# Nanobody substitutions against a bacterial DUF4258 domain-containing protein

Target, the DUF4258 domain-containing protein: MFVNFRIVYNFNVELEIEFKVKSKLGKLISTTRGYWKIITEIKHPTIKGKQKLVMQALVDSGIIKRSSKDRDVYLYYHKLADKFLCVVTKHENGTGFLITAYFTSRIKEGDIVWTK

Starting nanobody (numbered sequentially, not by an antibody scheme): QVQLQESGGGLVQAGGSLRLSCAASGSTSRIASMDWDRQAPGKQRELVATISRSGRTQYADSVKGRFTISRDNAKNTVYLQMNSLKPEDTAVYYCNASVSITLPRLRDYWGQGTQVTVSS

Modelled complex:
Amino acid sequence: MFVNFRIVYNFNVELEIEFKVKSKLGKLISTTRGYWKIITEIKHPTIKGKQKLVMQALVDSGIIKRSSKDRDVYLYYHKLADKFLCVVTKHENGTGFLITAYFTSRIKEGDIVWTK
Amino acid sequence: QVQLQESGGGLVQAGGSLRLSCAASGSTSRIASMDWDRQAPGKQRELVATISRSGRTQYADSVKGRFTISRDNAKNTVYLQMNSLKPEDTAVYYCNASVSITLPRLRDYWGQGTQVTVSS
Repeated sequence: MFVNFRIVYNFNVELEIEFKVKSKLGKLISTTRGYWKIITEIKHPTIKGKQKLVMQALVDSGIIKRSSKDRDVYLYYHKLADKFLCVVTKHENGTGFLITAYFTSRIKEGDIVWTK
Repeated sequence: QVQLQESGGGLVQAGGSLRLSCAASGSTSRIASMDWDRQAPGKQRELVATISRSGRTQYADSVKGRFTISRDNAKNTVYLQMNSLKPEDTAVYYCNASVSITLPRLRDYWGQGTQVTVSS
């Protein structure tokens, strides 16, 4: 027993669901705490603290596009005062999971699947 | 890899109560959350309640205060206690498990569903 390890990598914490929400497209979109940490600490730190805004973008985006490069990937664009929040998901059979989220001034090319 | 078996559905009078069960078996160690969803005739499937690995719960607004999701870890079973039932709660209720495969990938498994019918 090697007992000096006090920082606990907690498999239960990493697998914990961070959120699950039904998107505007009717898909149940979820992510884990472990992956949310990767997004907010490594990939896009500007999203840290913005979980509610990401969930809102999934539920009520003004523009949703389907990726031309991966037909299962969708981009939810939520308009803010001076920019968009883009939430990227991959859908599988009525459900899906979070790929990434970031702020942008540009909307990528792709097929429009929803617009207000 | 995960099998889900729902039970406890049936016919009940408005104002009554019913308790649904969902037993999970198979490769259950990577389940991130378990849910109850429902689908009424002619409507889209909606999330009713979810419970995470740590026991955090979330409910649809339409069922808050009336329904309670809970879990028995020793049995790998989740429950949905449904009180003050209304005819609008009539639906097929489905159990779901969201399983972490590899980051970021989650895969959902569904049960066969159990019918709940609330008569007025």

All structures and binding effects here were predicted by computer, not measured.

## Pro104Arg and Leu106Tyr

With arginine in place of Pro104 and tyrosine in place of Leu106, both in the binder's CDR3, computed binding went down sharply from the starting design, which remained the current lead. Proline had rested against target Tyr35 and Phe97, and leucine against target Ser30, Thr31, Thr32 and Phe97. The variant could not be placed reliably; either larger side chain may have crowded this patch.

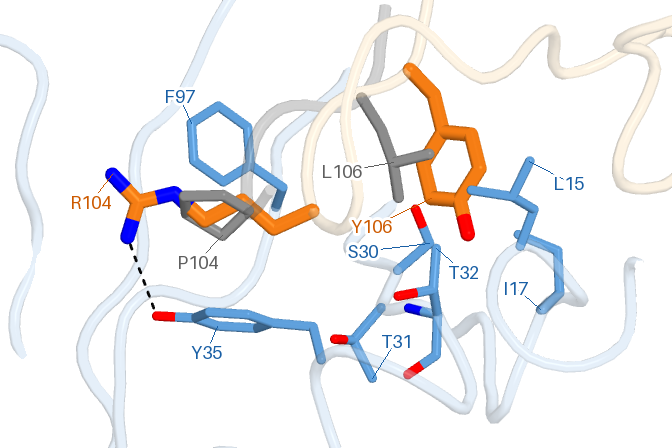
Pro104Arg and Leu106Tyr near target Thr32, Tyr35 and Phe97, with old side chains gray, new ones orange and target residues blue. These views use one predicted model apiece and draw its polar contacts as dashes; a bond that most other predictions lack is treated as absent in the text.

## Arg30Phe and Asp108Tyr

Phenylalanine in place of Arg30 (CDR1) and tyrosine in place of Asp108 (CDR3) were expected to reduce affinity. Position 30 moved from target Leu15 to Phe11. Tyr108 still touched target Thr95, but hydrogen-bonded to Ser30 and the Gly96 backbone instead. Binder Ser33 and Asp35 lost packing against target Ile17 and Lys20, respectively, perhaps outweighing the new bonds.

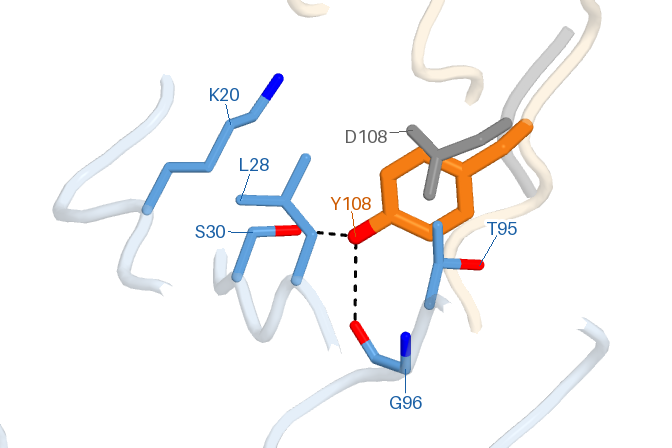
Asp108Tyr with target Ser30, Thr95 and Gly96.

## Ser52Asp and Leu106Asn

Aspartate in place of Ser52 (CDR2), together with asparagine in place of Leu106, was predicted to diminish binding greatly. No dependable complex emerged. Ser52 had hydrogen-bonded to target Glu16, which could repel an aspartate, while polar asparagine may have been a poor substitute for leucine's greasy surface.

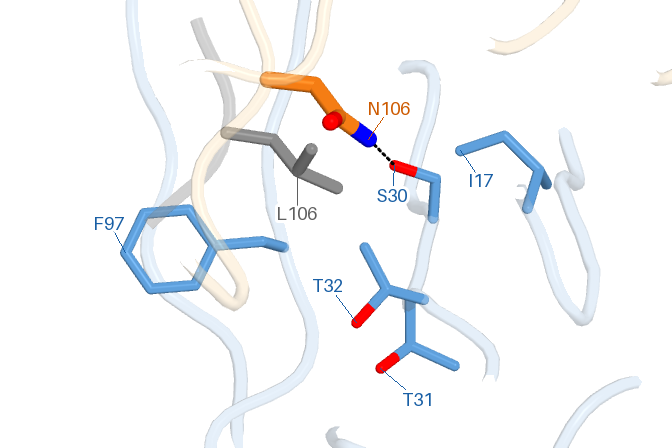
Leu106Asn with target Ser30, Thr31, Thr32 and Phe97.

## Ser33Arg and Arg107Gly

Computed binding fell steeply with arginine in place of Ser33 (CDR1) and glycine in place of Arg107 (CDR3), and the binder's position became uncertain. Ser33 had touched target Ile17 and hydrogen-bonded to Lys20, so arginine plausibly brought excess bulk and a like charge. Arg107 had only grazed target Glu92, though glycine could have loosened the loop.

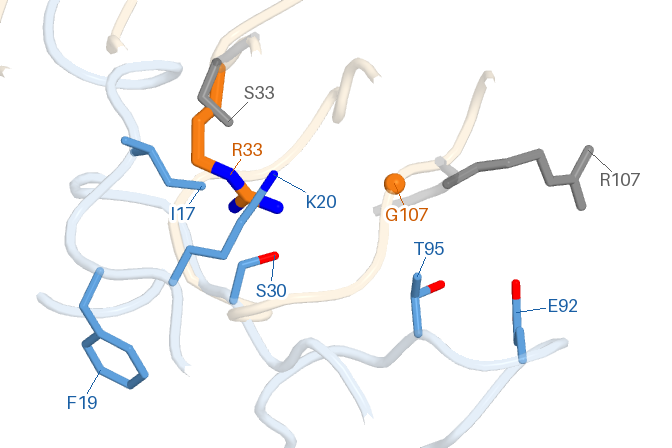
Ser33Arg and Arg107Gly laid onto the earlier design's pose, near target Ile17, Lys20 and Glu92.

## Ser54Gly and Arg56Tyr

In CDR2, glycine in place of Ser54 and tyrosine in place of Arg56 were expected to reduce affinity. Glycine kept the backbone hydrogen bond to target Glu16 but lost serine's side-chain bond. Tyrosine hardly reached Glu16, giving up arginine's salt bridge to it and a hydrogen bond to the target's Ile17 backbone. Binder Arg53 also lost its backbone bond to Glu16, so the loop apparently surrendered contacts without replacing them.

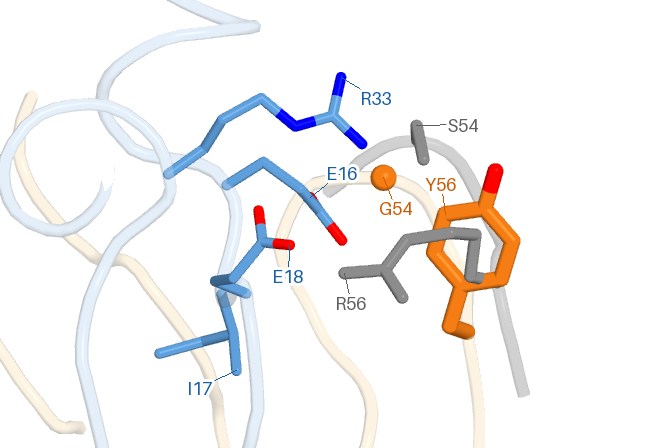
Ser54Gly and Arg56Tyr with target Glu16, Ile17 and Arg33.

## Ala32Asp and Leu106Lys

Aspartate in place of Ala32 (CDR1) and lysine in place of Leu106 sent computed binding far down, with no trustworthy binding mode. Both put charge where a nonpolar side chain had met the target, at Ile17 and beside Phe97 respectively. Burying an unpaired charge is costly, which may explain the result.

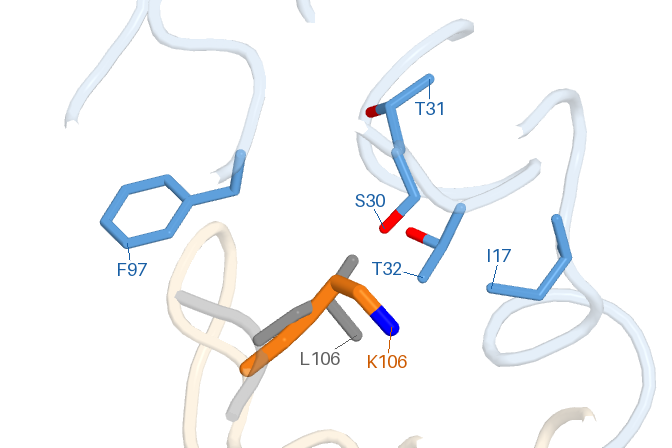
Leu106Lys with target Ser30, Thr31, Thr32 and Phe97.

## Ser54Tyr and Ser98Lys

A large drop in binding was predicted for tyrosine in place of Ser54 and lysine in place of Ser98 (CDR3). The serines had hydrogen-bonded to target Glu16 and Lys20, respectively. Both replacements demanded more room, but without a reliable structure the loss could not be traced to either.

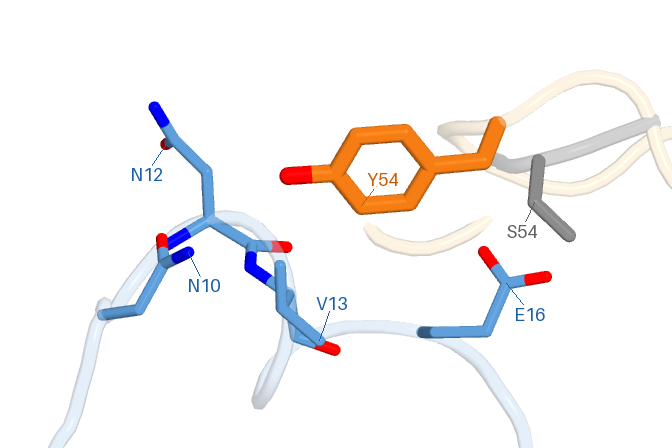
Ser54Tyr with target Asn12, Val13 and Glu16.

## Ser33Asp and Arg53His

The variant with aspartate in place of Ser33 and histidine in place of Arg53 (CDR2) was expected to reduce affinity severely. It found no settled position. Arg53 had lain along target Asn12, Leu15 and Glu16, hydrogen-bonding to Asn12 and, through its backbone, to Glu16. Histidine may have lacked the reach, and aspartate, although complementary to target Lys20, may have sat poorly against Ile17.

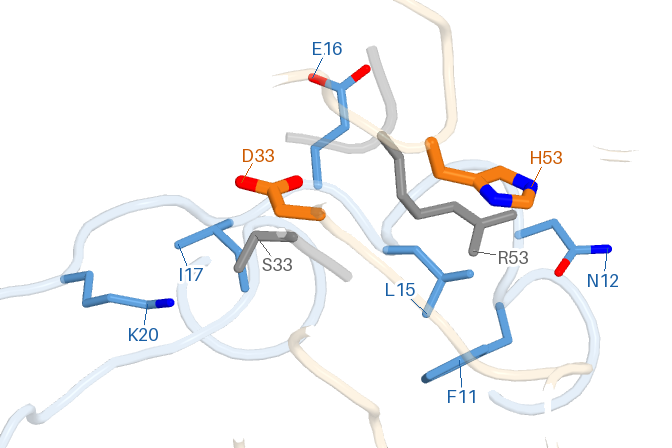
Ser33Asp and Arg53His with target Asn12, Leu15, Glu16, Ile17 and Lys20.

## Asp35Trp and Arg107His

With tryptophan in place of Asp35 (CDR1) and histidine in place of Arg107, computed binding went down. Tryptophan leaned on target Lys20 and Leu28 but could not form aspartate's salt bridge to Lys20, and binder Ser98 lost its hydrogen bond to that lysine. Histidine, like arginine, only brushed target Glu92. Leaving Lys20 short of polar partners may have been the cost.

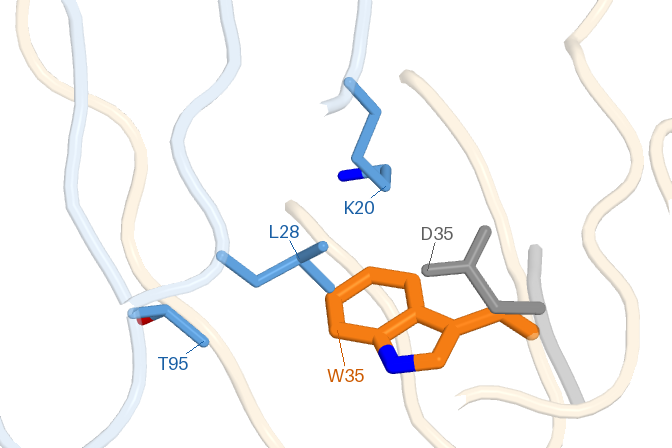
Asp35Trp with target Lys20 and Leu28.

## Arg56Ser and Leu103Tyr

Serine in place of Arg56 and tyrosine in place of Leu103 (CDR3) left predicted binding about the same, and the current lead stood. The binder shifted. Tyrosine extended leucine's contact with target Tyr35 to Gly34 and Ile38 on the same helix, while serine gave up the salt bridge to target Glu16. Gain and loss may have cancelled, or neither mattered much.

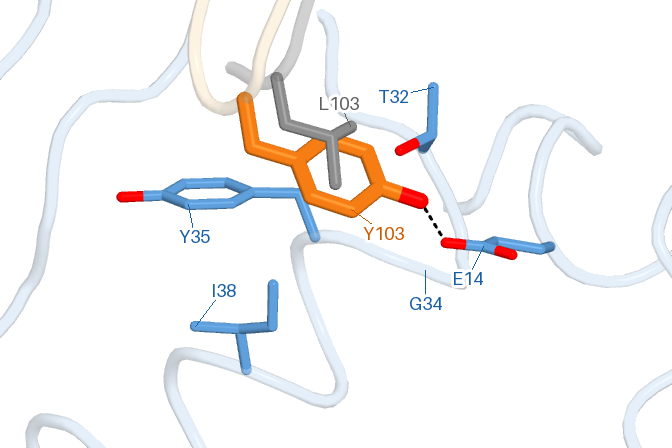
Leu103Tyr with target Gly34, Tyr35 and Ile38.

## Asn96Gly and Ser98Lys

Expected affinity was essentially unchanged by glycine in place of Asn96 (CDR3) and lysine in place of Ser98, so neither was kept. Asn96 had scarcely touched target Lys20, and glycine made no steady contact. Lys98 traded serine's hydrogen bond to Lys20 for one to target Thr95, lying along Lys20 and Ser30. Its tolerance here suggested that Tyr54 caused the earlier loss, unless Gly96 made room for the lysine.

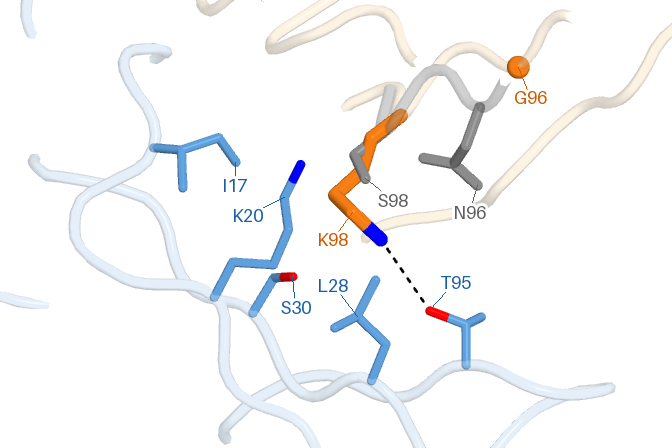
Asn96Gly and Ser98Lys with target Lys20, Ser30 and Thr95.

## Asp35Trp and Ser54Met

Tryptophan in place of Asp35 and methionine in place of Ser54 were predicted to boost binding, and this variant became the current lead. Methionine lost serine's side-chain hydrogen bond but kept the backbone bond to target Glu16 and nestled against Asn12, Val13 and Glu16. Trp35 lay against target Lys20, which found a new salt-bridge partner in binder Asp108. Since Trp35 had also appeared in a poorer variant, the flexible, nonpolar methionine was the likelier contributor, though it was never tested alone.

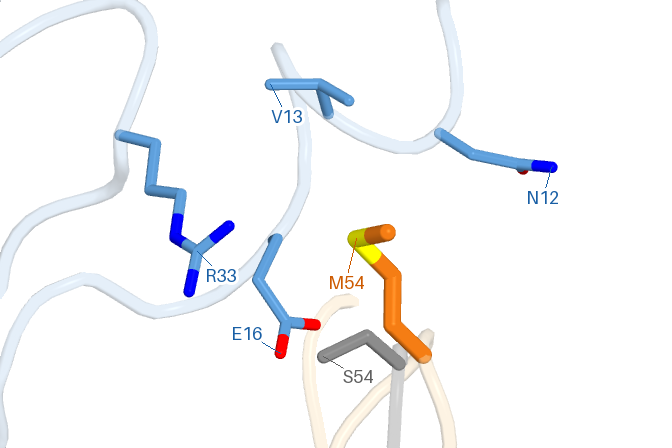
Ser54Met with target Asn12, Val13 and Glu16.

## Ala32Leu and Arg53His

Against the current lead, leucine in place of Ala32 and histidine in place of Arg53 lowered computed binding drastically. The complex could not be modelled with confidence. Leucine may have overfilled alanine's space against target Ile17, and histidine again removed the long side chain that had spanned target Asn12 to Glu16.

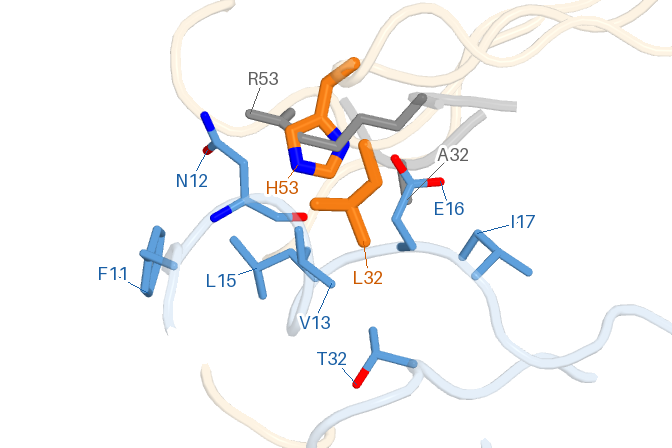
Ala32Leu and Arg53His with target Asn12, Leu15, Glu16 and Ile17.

## Arg30Tyr and Leu106Phe

Tyrosine in place of Arg30 and phenylalanine in place of Leu106 were expected to reduce affinity greatly, and gave no reliable arrangement. Arg30 had touched target Leu15, and an aromatic ring there had previously still allowed a defined complex. Suspicion therefore fell on position 106, where the target's Ser30 to Thr32 stretch seemed to need leucine's shape as well as its hydrophobicity.

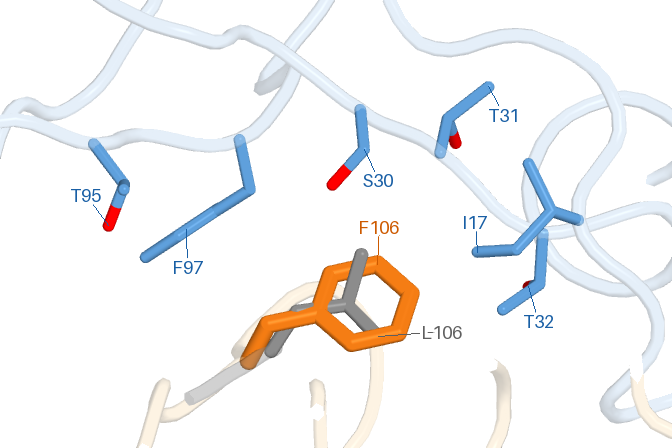
Leu106Phe with target Ser30, Thr31, Thr32 and Phe97.

## Ala32Phe and Leu103Val

Computed binding went down markedly with phenylalanine in place of Ala32 and valine in place of Leu103, leaving the binder's placement unresolved. The ring was probably too large for the space beside target Ile17, while the shorter valine may have fallen short of target Tyr35.

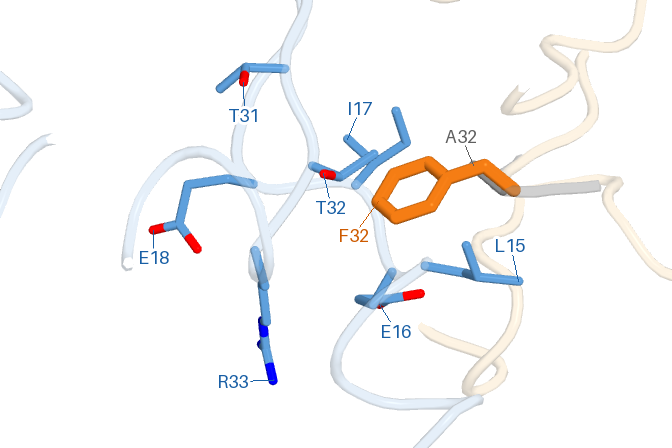
Ala32Phe laid onto the earlier design's pose, near target Leu15, Ile17 and Thr32.

## Ser33Pro and Pro104Val

Proline in place of Ser33 and valine in place of Pro104 were predicted to diminish binding substantially. No credible complex formed. Proline restricts the backbone and removes its amide hydrogen, which could have distorted CDR1 at target Ile17. Valine, branched close to the backbone, may have fitted awkwardly against target Tyr35 and Phe97.

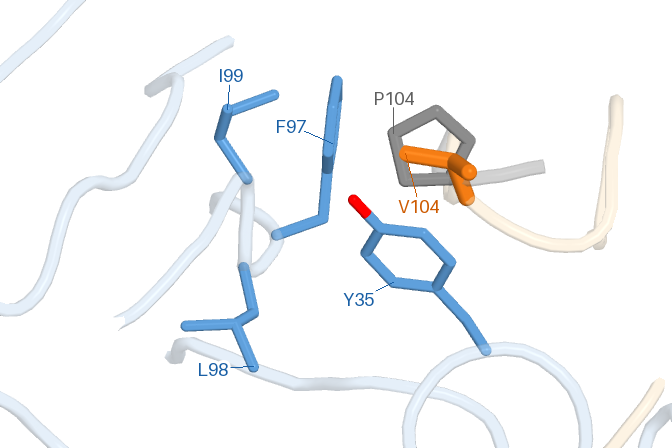
Pro104Val with target Tyr35 and Phe97.

## Ala32Ser and Pro104Gln

Serine in place of Ala32 and glutamine in place of Pro104 were expected to enhance affinity, and both were carried into the current lead. Serine stayed against target Ile17 and added a hydrogen bond to the Leu15 backbone. Glutamine preserved the contacts with target Tyr35 and Phe97 and hydrogen-bonded to Tyr35. Binder Leu103 gained contact with target Glu14 and Gly34 and a backbone bond to Thr32, although Leu106 left Phe97. Each substitution added a neutral polar group while keeping its own packing, a plausible source of the shared gain.

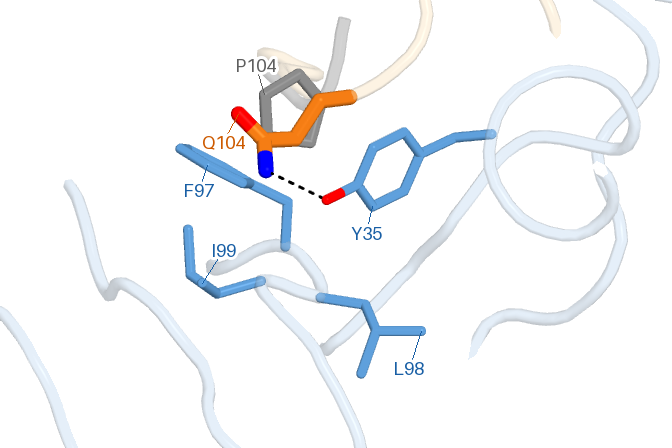
Pro104Gln with target Tyr35 and Phe97.

## Ser32Asp and Ser98Gln

With aspartate in place of Ser32 and glutamine in place of Ser98, computed binding fell far below the current lead's. Aspartate lost the contact with target Ile17 and the bond to the Leu15 backbone, whose carbonyl needs a donor that a carboxylate cannot supply. Glutamine touched target Ile17 and hydrogen-bonded to Lys20 and Ser30. Binder Arg30, Ser33 and Arg53 all lost contacts, suggesting that the aspartate unsettled its neighborhood.

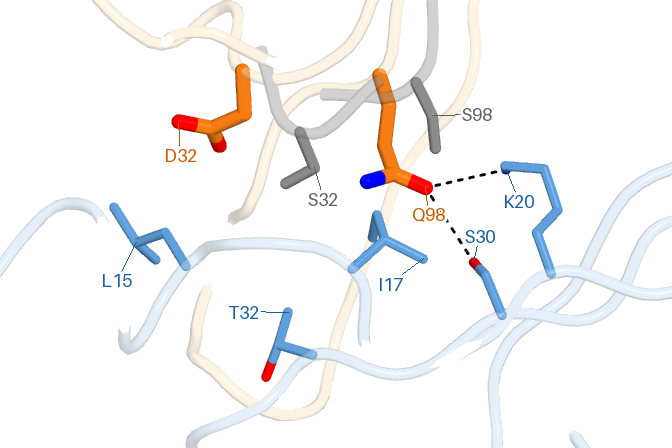
Ser32Asp and Ser98Gln with target Leu15, Ile17, Lys20 and Ser30.

## Trp35Asp and Ser52Lys

Computed binding went up with aspartate in place of Trp35 and lysine in place of Ser52, making this variant the current lead. Aspartate restored the salt bridge to target Lys20, and binder Asn96 now hydrogen-bonded to that lysine too. Lys52 exchanged serine's hydrogen bond for packing along target Glu16 and Ile17; its charge may have suited the glutamate, though no salt bridge appeared. Binder Ser32 and Arg53 gained hydrogen bonds to the target backbone at Ile17 and Asn12, respectively. The two substitutions' contributions could not be separated.

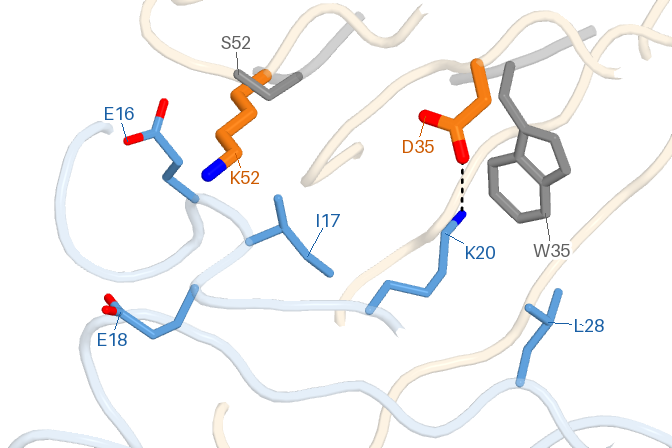
Trp35Asp and Ser52Lys with target Glu16, Ile17 and Lys20.

## The final design and what the predictions favor

That last variant was the best overall, with a confidently modelled interface and far better predicted binding than the start. It carried Ser32, Lys52, Met54 and Gln104, with position 35 back to aspartate.

Final nanobody: QVQLQESGGGLVQAGGSLRLSCAASGSTSRISSMDWDRQAPGKQRELVATIKRMGRTQYADSVKGRFTISRDNAKNTVYLQMNSLKPEDTAVYYCNASVSITLQRLRDYWGQGTQVTVSS

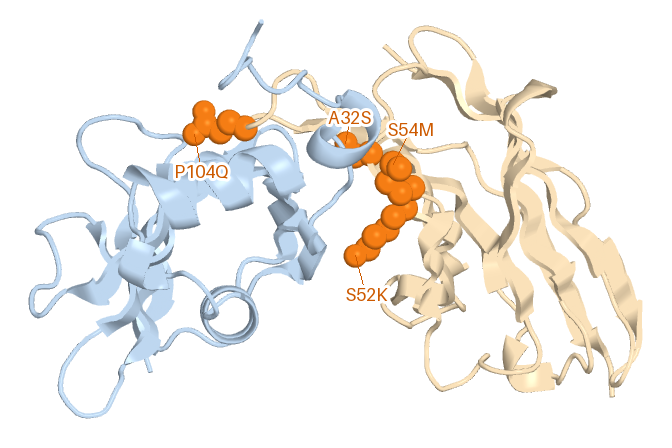
The whole final complex, target pale blue and binder pale orange, with side chains that differ from the start as orange spheres.

Along the target's Asn12 to Ile17 stretch, the predictions favored small, uncharged binder residues at 32 and 33, ideally serine, and long, flexible ones in CDR2: Lys52, Arg53 and Met54. Around target Lys20 they favored acidic Asp35 and Asp108, supported by hydrogen bonds from Asn96 and Ser98, although positions 35, 96 and 98 tolerated alternatives in some pairings.

In CDR3, they favored leucine at 106 against target Ser30 to Thr32, a sizeable hydrophobic side chain at 103, and glutamine at 104 against target Tyr35 and Phe97. Binder Arg105, paired with target Glu92, and framework Trp110, against target Leu28, were never varied.

Because substitutions came in pairs, the warnings remain inferences. The predictions argued against bulk or charge at 32, any of the tested replacements of Ser33 or Leu106, aspartate at 52, histidine at 53, glycine or tyrosine at 54, and arginine or valine at 104.